# Substitutions in an antibody Fv directed at a Chloroflexota galactosyldiacylglycerol synthase

An arginine wedged between two aspartates, in an otherwise acidic loop, was the most distinctive residue of the site on galactosyldiacylglycerol synthase from Chloroflexota. The target sequence may represent one domain of the enzyme.

Target: MEYKIYNNESGELLGAINDTEMASLTSLLEEESAEDRDYYITADTVDYLEANGADAALVALLRKAVGGADGVEIRWSRAG

Starting Fv: VH: QITLKESGPTLVKPTQTLTLTCTVSGFSLTSYEVHWIRQPPGKALEWLGVITRRGTARYNAAFMSRLTITKDNSKNQVVLTMNNMDPVDTATYYCARPNPGGLYFKYWGQGTLVTVSS VL: DIQMTQSPSSLSASVGDRVTITCKASQDIDLSLAWYQQKPGKAPKLLIYDASIRATGVPDRFSGSGYGTDFTFTISSLQPEDIATYFCQQHGLLPATFGQGTKLEIK

Modelled complex:
């Protein structure tokens, strides 16, 4: 099972993550609010995910996606 | 509680400009995007466009030459402007907020029917 | 743009019947399909997303399946309150595109 991750503003494909990585992403970020938040990812967000056990591949994908910007809003779609 | 509500004229003449306002409550426009979607009577829904939390708009290519979406974060308002209205633009117009991370919509306004006729 | 084609366009069934509606996408959308219920004069209500995941609070008689281009929506035991139009939406790419709907009636 695979999720394609996109930059929500540009529509650019940022990469793909598996079910385990997706569960990490949603479960760790949902601690604040389950259904009523966007997924705006900053460097601090990536640091938080890494510190709380998110897989290295997920951390790398998101860190590259943020790059030098203030942050990136992501969305996803399920694939295969 | 999250709500969206469309307001504006219900009758416009052909060639006129339609302006609709979506007033939101229970969430901040600095944190969530809002989409406009319309439904001609008896027909499929049509996605018109979105304004993102940062204020960037994206439009359906079929409408982008005459469509503008703007917002005022402090007023909790998103504004749709559609130029050169035609009878085929008669539809119920909705604003909607997608679920986090997706492009599917849990939260919709009640919709407002706009009739375009002479 | 991805075109969504639903069948049937209308359908009549009895309370307790199993109802099946199909949706076809003009190109591969993986699992990115949602189903909505819409009653006259009301906004759509999200029932299913990601082809098979029920939205919070949606009764389990509503289900979905499919992958790629062919998707199925099922009501396992039709209830009187299920009279509505049902339609699909692909949610993989913008512009979001919607099926034309299936009008469901109770006979």
């Amino acid at each position: 099972m695979e999720y394609k991750i996109y930059n929500n503003e540009s529509g650019e494909l940022l990469g793909a993550i598996n079910d385990t990585e997706m569960a990490s992403l949603t479960s760790l970020l949902e601690e604040e609010s389950a259904e009523d938040r966007d997924y705006y990812i900053t460097a601090d967000t990536v640091d938080y995910l890494e510190a709380n056990g998110a897989d290295a591949a997920l951390v790398a994908l998101l860190r590259k996606a943020v790059g030098g910007a203030d942050g990136v809003e992501i969305r996803w779609s399920r694939a295969g | 509680q999250i709500t969206l509500k469309e307001s504006g004229p219900t009758l416009v003449k052909p060639t006129q400009t339609l302006t609709l306002t979506c007033t939101v409550s229970g969430f901040s426009l600095t944190s969530y995007e809002v989409h406009w979607i319309r439904q001609p009577p008896g027909k499929a829904l049509e996605w018109l466009g979105v304004i993102t939390r940062r204020g960037t708009a994206r439009y359906n290519a079929a409408f982008m030459s005459r469509l503008t979406i703007t917002k005022d974060n402090s007023k909790n308002q998103v504004v749709l402007t559609m130029n050169n209205m035609d009878p085929v633009d008669t539809a119920t117009y909705y604003c909607a907020r997608p679920n986090p991370g997706g492009l599917y919509f849990k939260y919709w306004g009640q919709g407002t029917l706009v009739t375009v006729s002479s | 743009d991805i075109q969504m084609t639903q069948s049937p366009s209308s359908l009549s069934a009895s309370v307790g019947d199993r109802v099946t509606i199909t949706c076809k996408a003009s190109q591969d959308i993986d699992l990115s399909l949602a189903w909505y219920q819409q009653k006259p004069g009301k906004a759509p209500k999200l029932l299913i997303y990601d082809a098979s995941i029920r939205a919070t609070g949606v009764p389990d008689r509503f289900s979905g399946s499919g992958y790629g281009t062919d998707f199925t929506f099922t009501i396992s035991s039709l209830q009187p309150e299920d009279i509505a139009t049902y339609f699909c939406q692909q949610h993989g790419l913008l512009p979001a595109t919607f099926g034309q709907g299936t009008k469901l009636e109770i006979k």

All structures and binding effects were computed, not measured. Antibody residues carry H: (heavy chain) or L: (light chain), and target residues have no prefix. Numbering is sequential along each chain. Each mutant was made from, and compared with, the working design, the best variant up to that point.

## 1. H:R97K and L:D50E

H:R97 in CDR-H3 formed a salt bridge with D36, and L:D50 in CDR-L2 rested against R78. For H:R97K with L:D50E, the prediction was impaired binding, and neither was kept. No reliable pose emerged. Both charges were conserved, so side-chain geometry probably mattered at one or both positions.

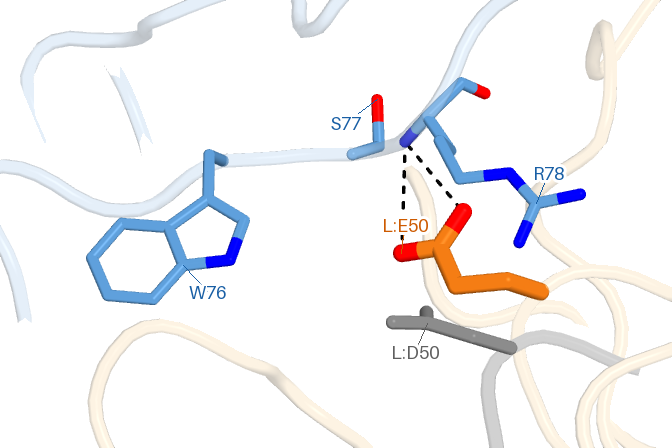
L:D50E near W76, S77 and R78, with the old side chain gray, the new one orange and target residues blue. Each close-up shows one of several predicted models, with close polar atoms joined by dashes; the text goes by what most predictions agree on, which may be fewer bonds.

## 2. H:R53G and L:S52Y

H:R53 in CDR-H2 paired with D38 and lay against Y40 and E73, while L:S52 in CDR-L2 grazed R78. The computed verdict on H:R53G with L:S52Y was unfavorable. The discarded mutant could not be placed with confidence, but losing a positive charge beside acidic residues was a plausible cause.

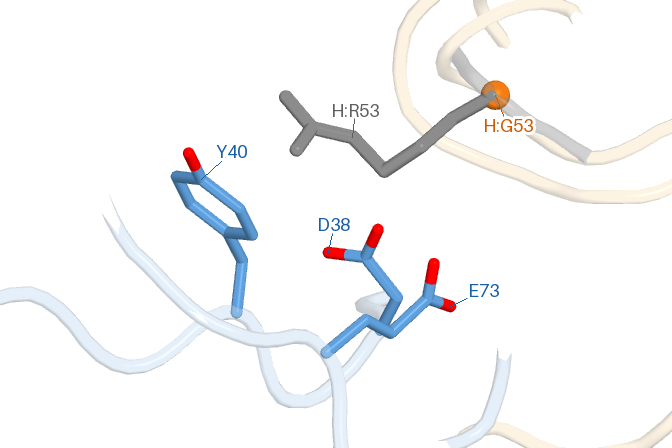
H:R53G, laid onto the earlier design's pose, with D38, Y40 and E73.

## 3. H:R53N and H:R58H

H:R53N replaced the same partner of D38, and H:R58H changed a CDR-H2 residue that skimmed the loop from N8 to G11. The pair merited attention because it greatly impaired predicted binding, and it was dropped. Its pose was uncertain, though removing two arginines probably reduced attraction to the acidic surface.

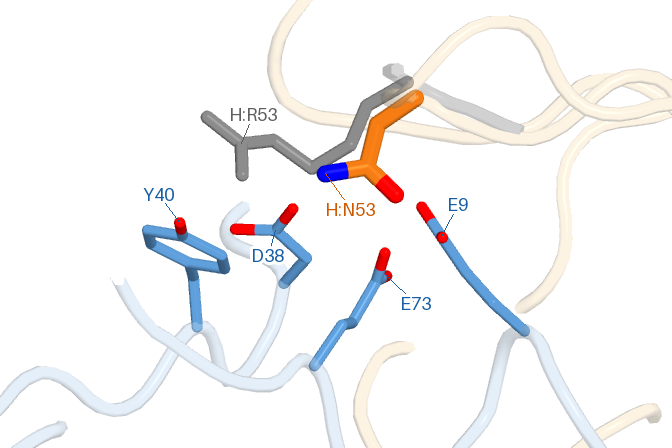
H:R53N, laid onto the earlier design's pose, with E9, D38, Y40 and E73.

## 4. H:P100R and H:G102S

In CDR-H3, H:P100 packed against R37 and Y39, and H:G102 scarcely reached R75. The outcome of H:P100R with H:G102S was a predicted gain in binding, and both entered the working design.

In a shifted pose, H:R100 formed salt bridges with E32 and D38, lay against D36 and D38, and made a backbone hydrogen bond with R37. H:R53 and H:R54 gained salt bridges to E73 and H:N99 bonded to E35, while H:Y32 lost contacts with D36 and R37. H:S102 only brushed E35 and R37. A cation amid the loop's carboxylates offered a likely explanation, although the substitutions were not separated.

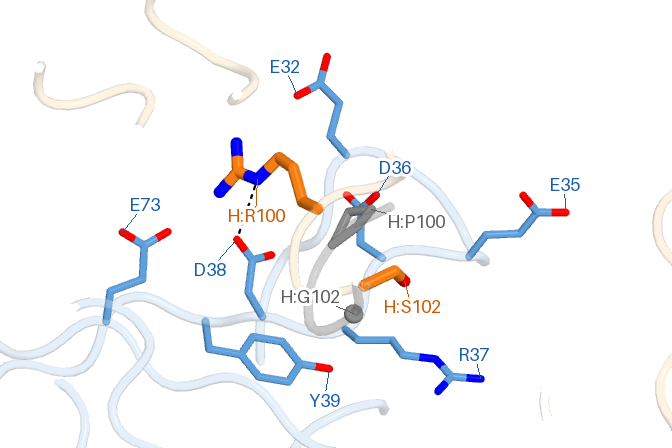
H:P100R and H:G102S with E32, E35 to Y39, and E73.

## 5. H:T56V and H:A57K

In CDR-H2, H:T56 lightly touched E9, and H:A57 had no lasting target contact. What H:T56V with H:A57K produced was tighter predicted binding, and both were retained. H:V56 and H:R54 now packed against E9, the latter giving up its bridge to E73. H:K57 made no steady contact, so better packing, longer-range electrostatic attraction or both may have helped.

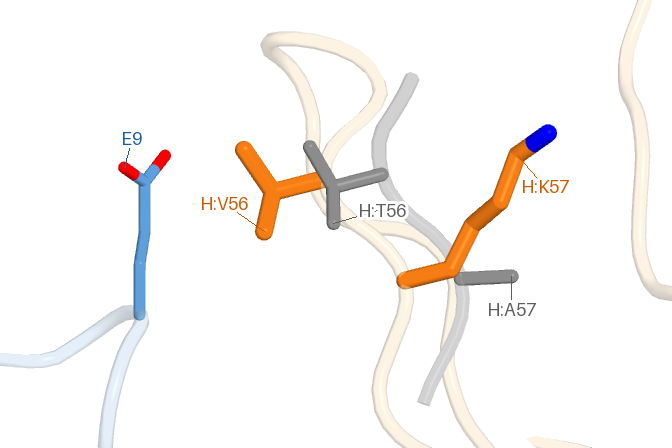
H:T56V and H:A57K with E9.

## 6. L:L31N

L:L31 in CDR-L1 lay against R78. Modelling of L:L31N indicated severely impaired binding, so leucine stayed. The asparagine hardly reached R78, although L:Y67 gained packing against G80. The long side chain of R78 probably favored leucine's nonpolar surface over a smaller, polar amide.

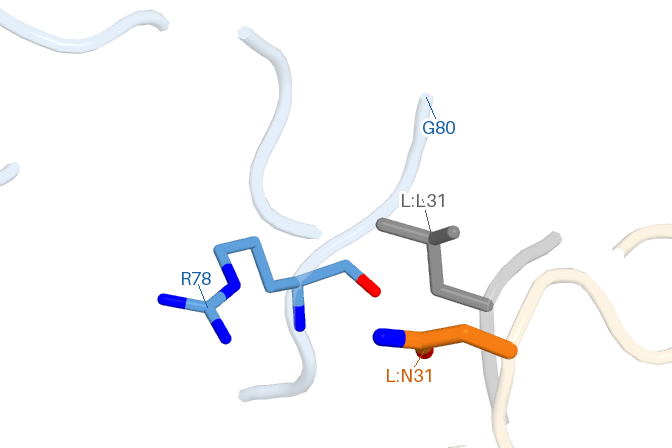
L:L31N with R78 and G80.

## 7. H:S102T

H:S102 made only glancing contact with E35 and R37. For H:S102T, the predicted binding verdict was favorable, and threonine joined the working design. It packed against R37, suggesting that the extra methyl group supplied useful contact surface while the hydroxyl was preserved.

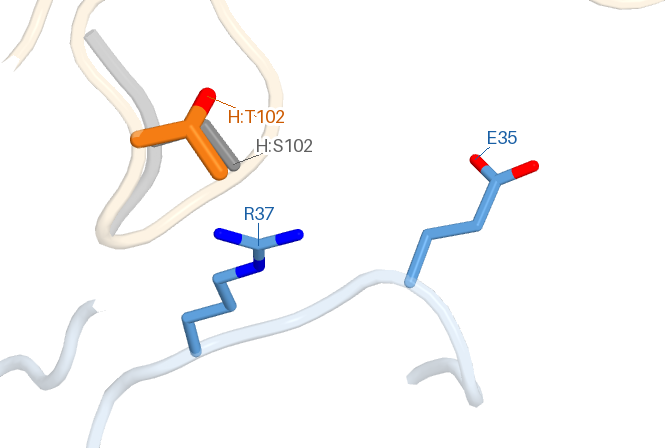
H:S102T with E35 and R37.

## 8. L:L31V and L:D50S

L:L31 rested on R78, and L:D50 by now formed salt bridges with R37 and R78. L:L31V with L:D50S was notable for sharply weakening computed binding, and was rejected. No dependable pose resulted. Shortening the leucine and neutralizing the aspartate may each have undermined the hold on R78.

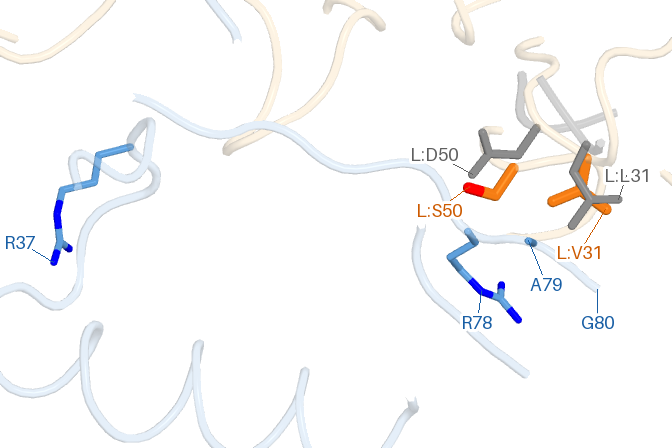
L:L31V and L:D50S with R37, R78, A79 and G80.

## 9. L:S32D and L:Y49W

L:S32 in CDR-L1 grazed S77, as framework residue L:Y49 did R37. The modelled outcome of L:S32D with L:Y49W was a loss of binding, and neither was adopted. Both new residues remained peripheral. H:N99 and H:K106 gained contacts with E35, but H:V56, H:R58 and H:L103 lost theirs with E9, S10 and R75, respectively, so the cost may have been indirect.

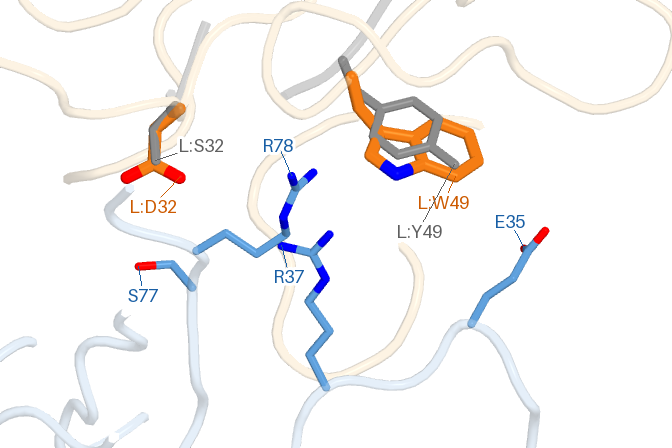
L:Y49W and L:S32D with E35, R37, S77 and R78.

## 10. H:G101S

H:G101 in CDR-H3 lightly touched N8, R37, D38, R75 and W76. H:G101S produced weaker predicted binding, and glycine remained. Serine hydrogen-bonded to D38, Y39 and W76, and CDR-H1 gained contacts, but the bonds from H:R58 to S10, H:N99 to E35 and H:R100 to R37 disappeared. Accommodating a side chain here apparently disturbed more valuable interactions.

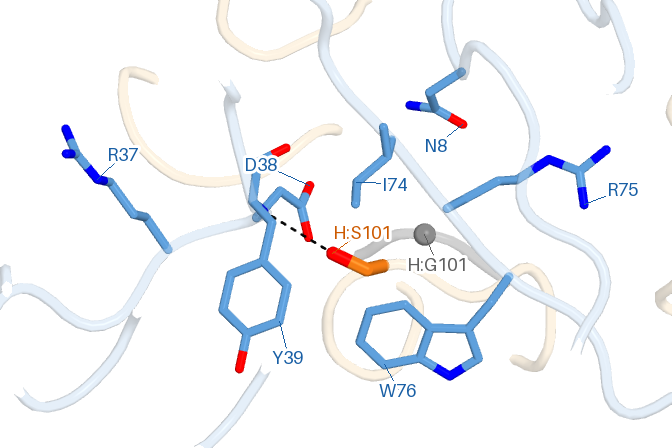
H:G101S with N8, R37 to Y39, and I74 to W76.

## 11. H:R54P and L:D50Q

H:R54 in CDR-H2 formed a salt bridge with E9, while L:D50 paired with R37 and R78. The prediction for H:R54P with L:D50Q was greatly impaired binding, and the mutant was set aside. Its pose was unresolved. Each substitution removed a complementary charge, and proline may also have distorted the loop.

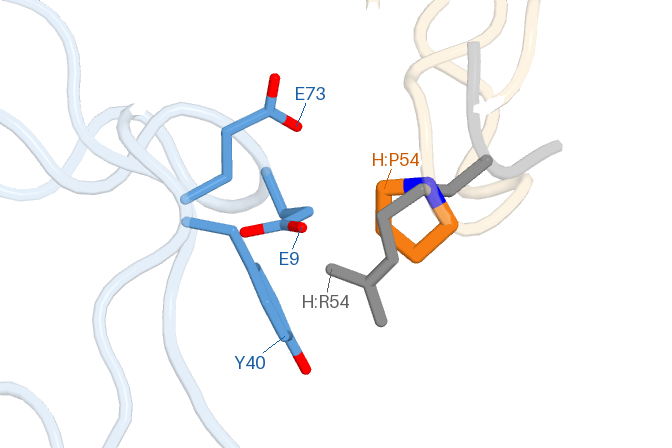
H:R54P with E9, Y40 and E73.

## 12. H:T102V and L:D30E

H:T102 packed against R37, and L:D30 in CDR-L1 paired with K4 and touched A79. On H:T102V with L:D30E, the computed verdict was strongly unfavorable, and neither was kept. Both replacements preserved those contacts, while H:V56 lost its packing against E9 and H:R100 gained a backbone bond to D36. These modest changes did not explain so large a loss.

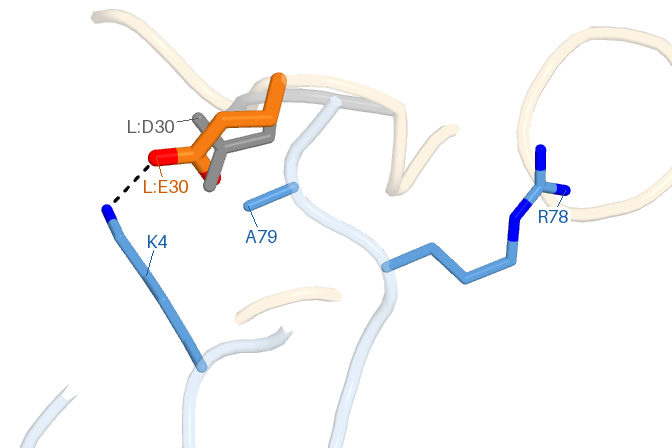
L:D30E with K4, R78 and A79.

## 13. H:Y104F

H:Y104 in CDR-H3 only brushed R37. H:Y104F deserved a look because it impaired predicted binding, leaving tyrosine in place. Phenylalanine made no persistent target contact. The hydroxyl may have supported the loop's shape, but the contacts offered no clear explanation.

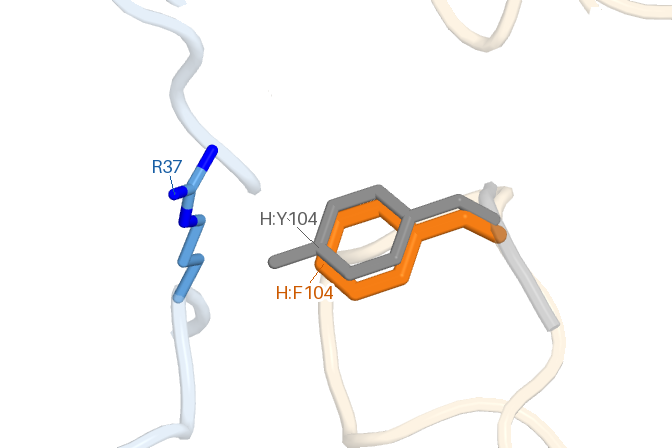
H:Y104F with R37.

## 14. H:V56H and H:R100N

H:V56 lay against E9, while H:R100 engaged E32 and the stretch from D36 to D38. The outcome of H:V56H with H:R100N was a predicted loss of binding, and the working design stood. Histidine kept the packing and added a hydrogen bond to E9, although H:R58 lost its bond to S10. H:N100 merely grazed R37 and W76, making the missing salt bridges a plausible, unisolated cause.

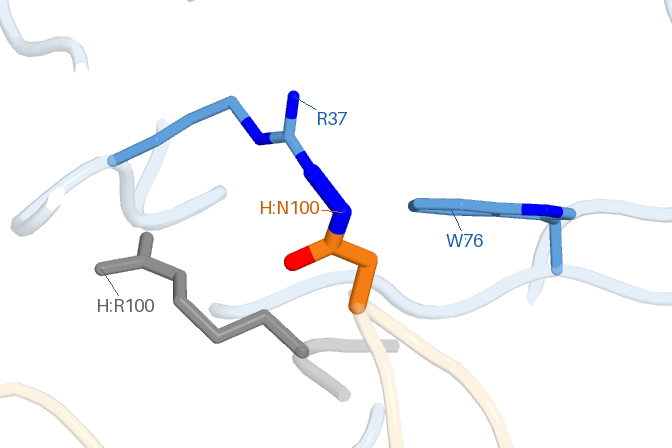
H:R100N with R37 and W76, the old binder laid onto the new pose.

## 15. H:E33S and L:G92I

H:E33 in CDR-H1 no longer had a steady target contact, and L:G92 in CDR-L3 hydrogen-bonded to R75 through its backbone. What H:E33S with L:G92I yielded was tighter modelled binding, and both were carried forward. Isoleucine kept the backbone bond and serine made no stable contact, leaving the gain unexplained by these interactions. Reduced repulsion was one possibility, since H:E33 had lain near E73 in the starting design.

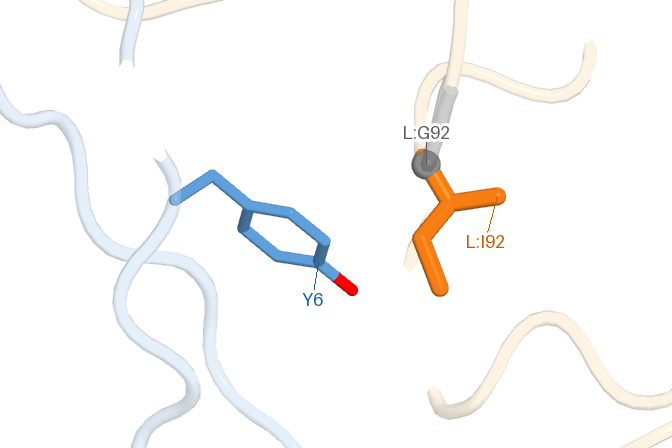
L:G92I with Y6.

## 16. H:R53H

H:R53 at this stage formed a salt bridge with E73. Modelling of H:R53H gave much weaker binding, so arginine was retained. Histidine made only a hydrogen bond to E73, and the pose shifted. CDR-H1 gained contacts, but H:N99 lost its bond to E35, and H:R100 its bonds to R37 and D38. Arginine's charge and reach probably helped position the heavy chain.

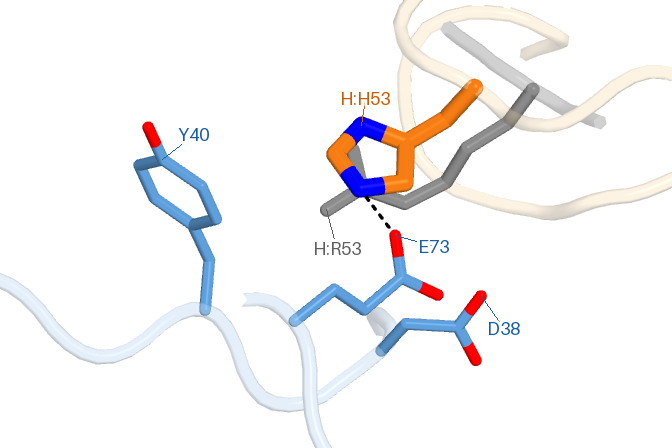
H:R53H with D38, Y40 and E73.

## 17. H:V56R and H:N99Y

H:V56 packed against E9, and H:N99 in CDR-H3 hydrogen-bonded to E35. For H:V56R with H:N99Y, the predicted verdict was unfavorable, and both were discarded. Arginine touched E9 without forming a salt bridge, and tyrosine found no steady partner. H:S31 gained contacts, but H:R53 lost its bridge to E73 and H:R100 its contacts with D36 and R37. The bulkier residues may have unsettled their loops.

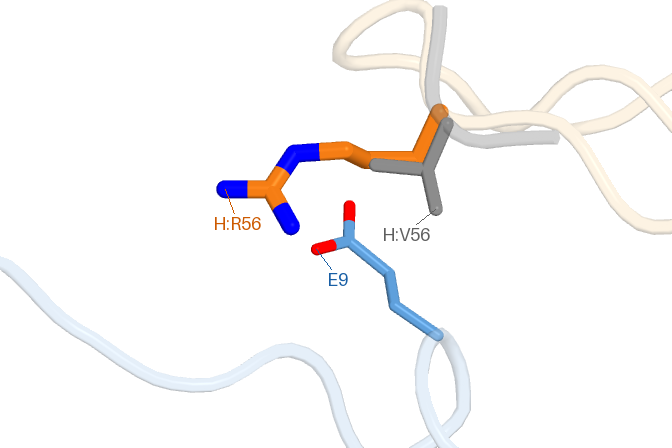
H:V56R with E9.

## 18. H:R100K and H:T102N

H:R100 contacted D36 and R37 and formed a salt bridge with D38, while H:T102 lay against R37. H:R100K with H:T102N was of interest because it reduced predicted binding, and it was not adopted. Lysine preserved the packing and backbone bond but paired with E32 instead of D38. Asparagine still touched R37 and added a bond to the E35 backbone. Losing the D38 bridge or threonine's branched shape could have been responsible.

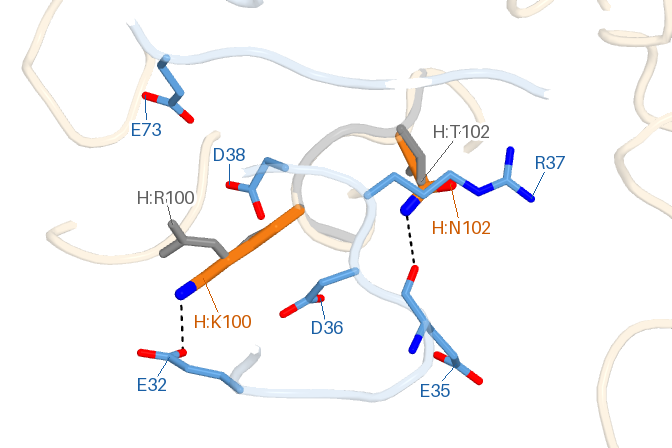
H:R100K and H:T102N with E32, E35 to D38, and E73.

## The final design and the target's preferences

The best design was mutant 15, predicted to bind far better than the start. It carried H:E33S, H:T56V, H:A57K, H:P100R, H:G102T and L:G92I, and its interface was modelled with confidence.

Final Fv: VH: QITLKESGPTLVKPTQTLTLTCTVSGFSLTSYSVHWIRQPPGKALEWLGVITRRGVKRYNAAFMSRLTITKDNSKNQVVLTMNNMDPVDTATYYCARPNRGTLYFKYWGQGTLVTVSS VL: DIQMTQSPSSLSASVGDRVTITCKASQDIDLSLAWYQQKPGKAPKLLIYDASIRATGVPDRFSGSGYGTDFTFTISSLQPEDIATYFCQQHILLPATFGQGTKLEIK

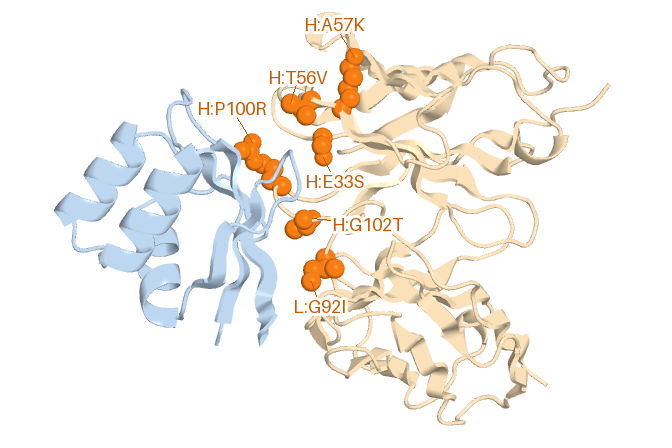
The final complex, with the target pale blue, the binder pale orange and side chains differing from the start as orange spheres.

The predictions favored heavy-chain arginines facing the target's acids: H:R53 at E73, H:R54 at E9 and H:R100 at D38. Of these, only H:R53 was tested alone. The light chain supplied the opposite charge, with L:D50 pairing with R37 and R78, and L:D30 with K4. Single substitutions supported nonpolar L:L31 against R78, small, branched H:T102 against R37, glycine at H:101 and tyrosine at H:104. Packing by H:V56, H:L103 and L:L93, and hydrogen bonds from H:R58, H:N99, L:Y67 and the L:I92 backbone, completed the interface.

The predictions disfavored mutants that removed the paired charges, made L:31 polar or added a side chain at H:101. Even charge-conserving exchanges appeared only in poorer mutants, though always alongside another substitution. Extra hydrogen bonds did not improve predicted binding when they came at the expense of the arginines' established contacts.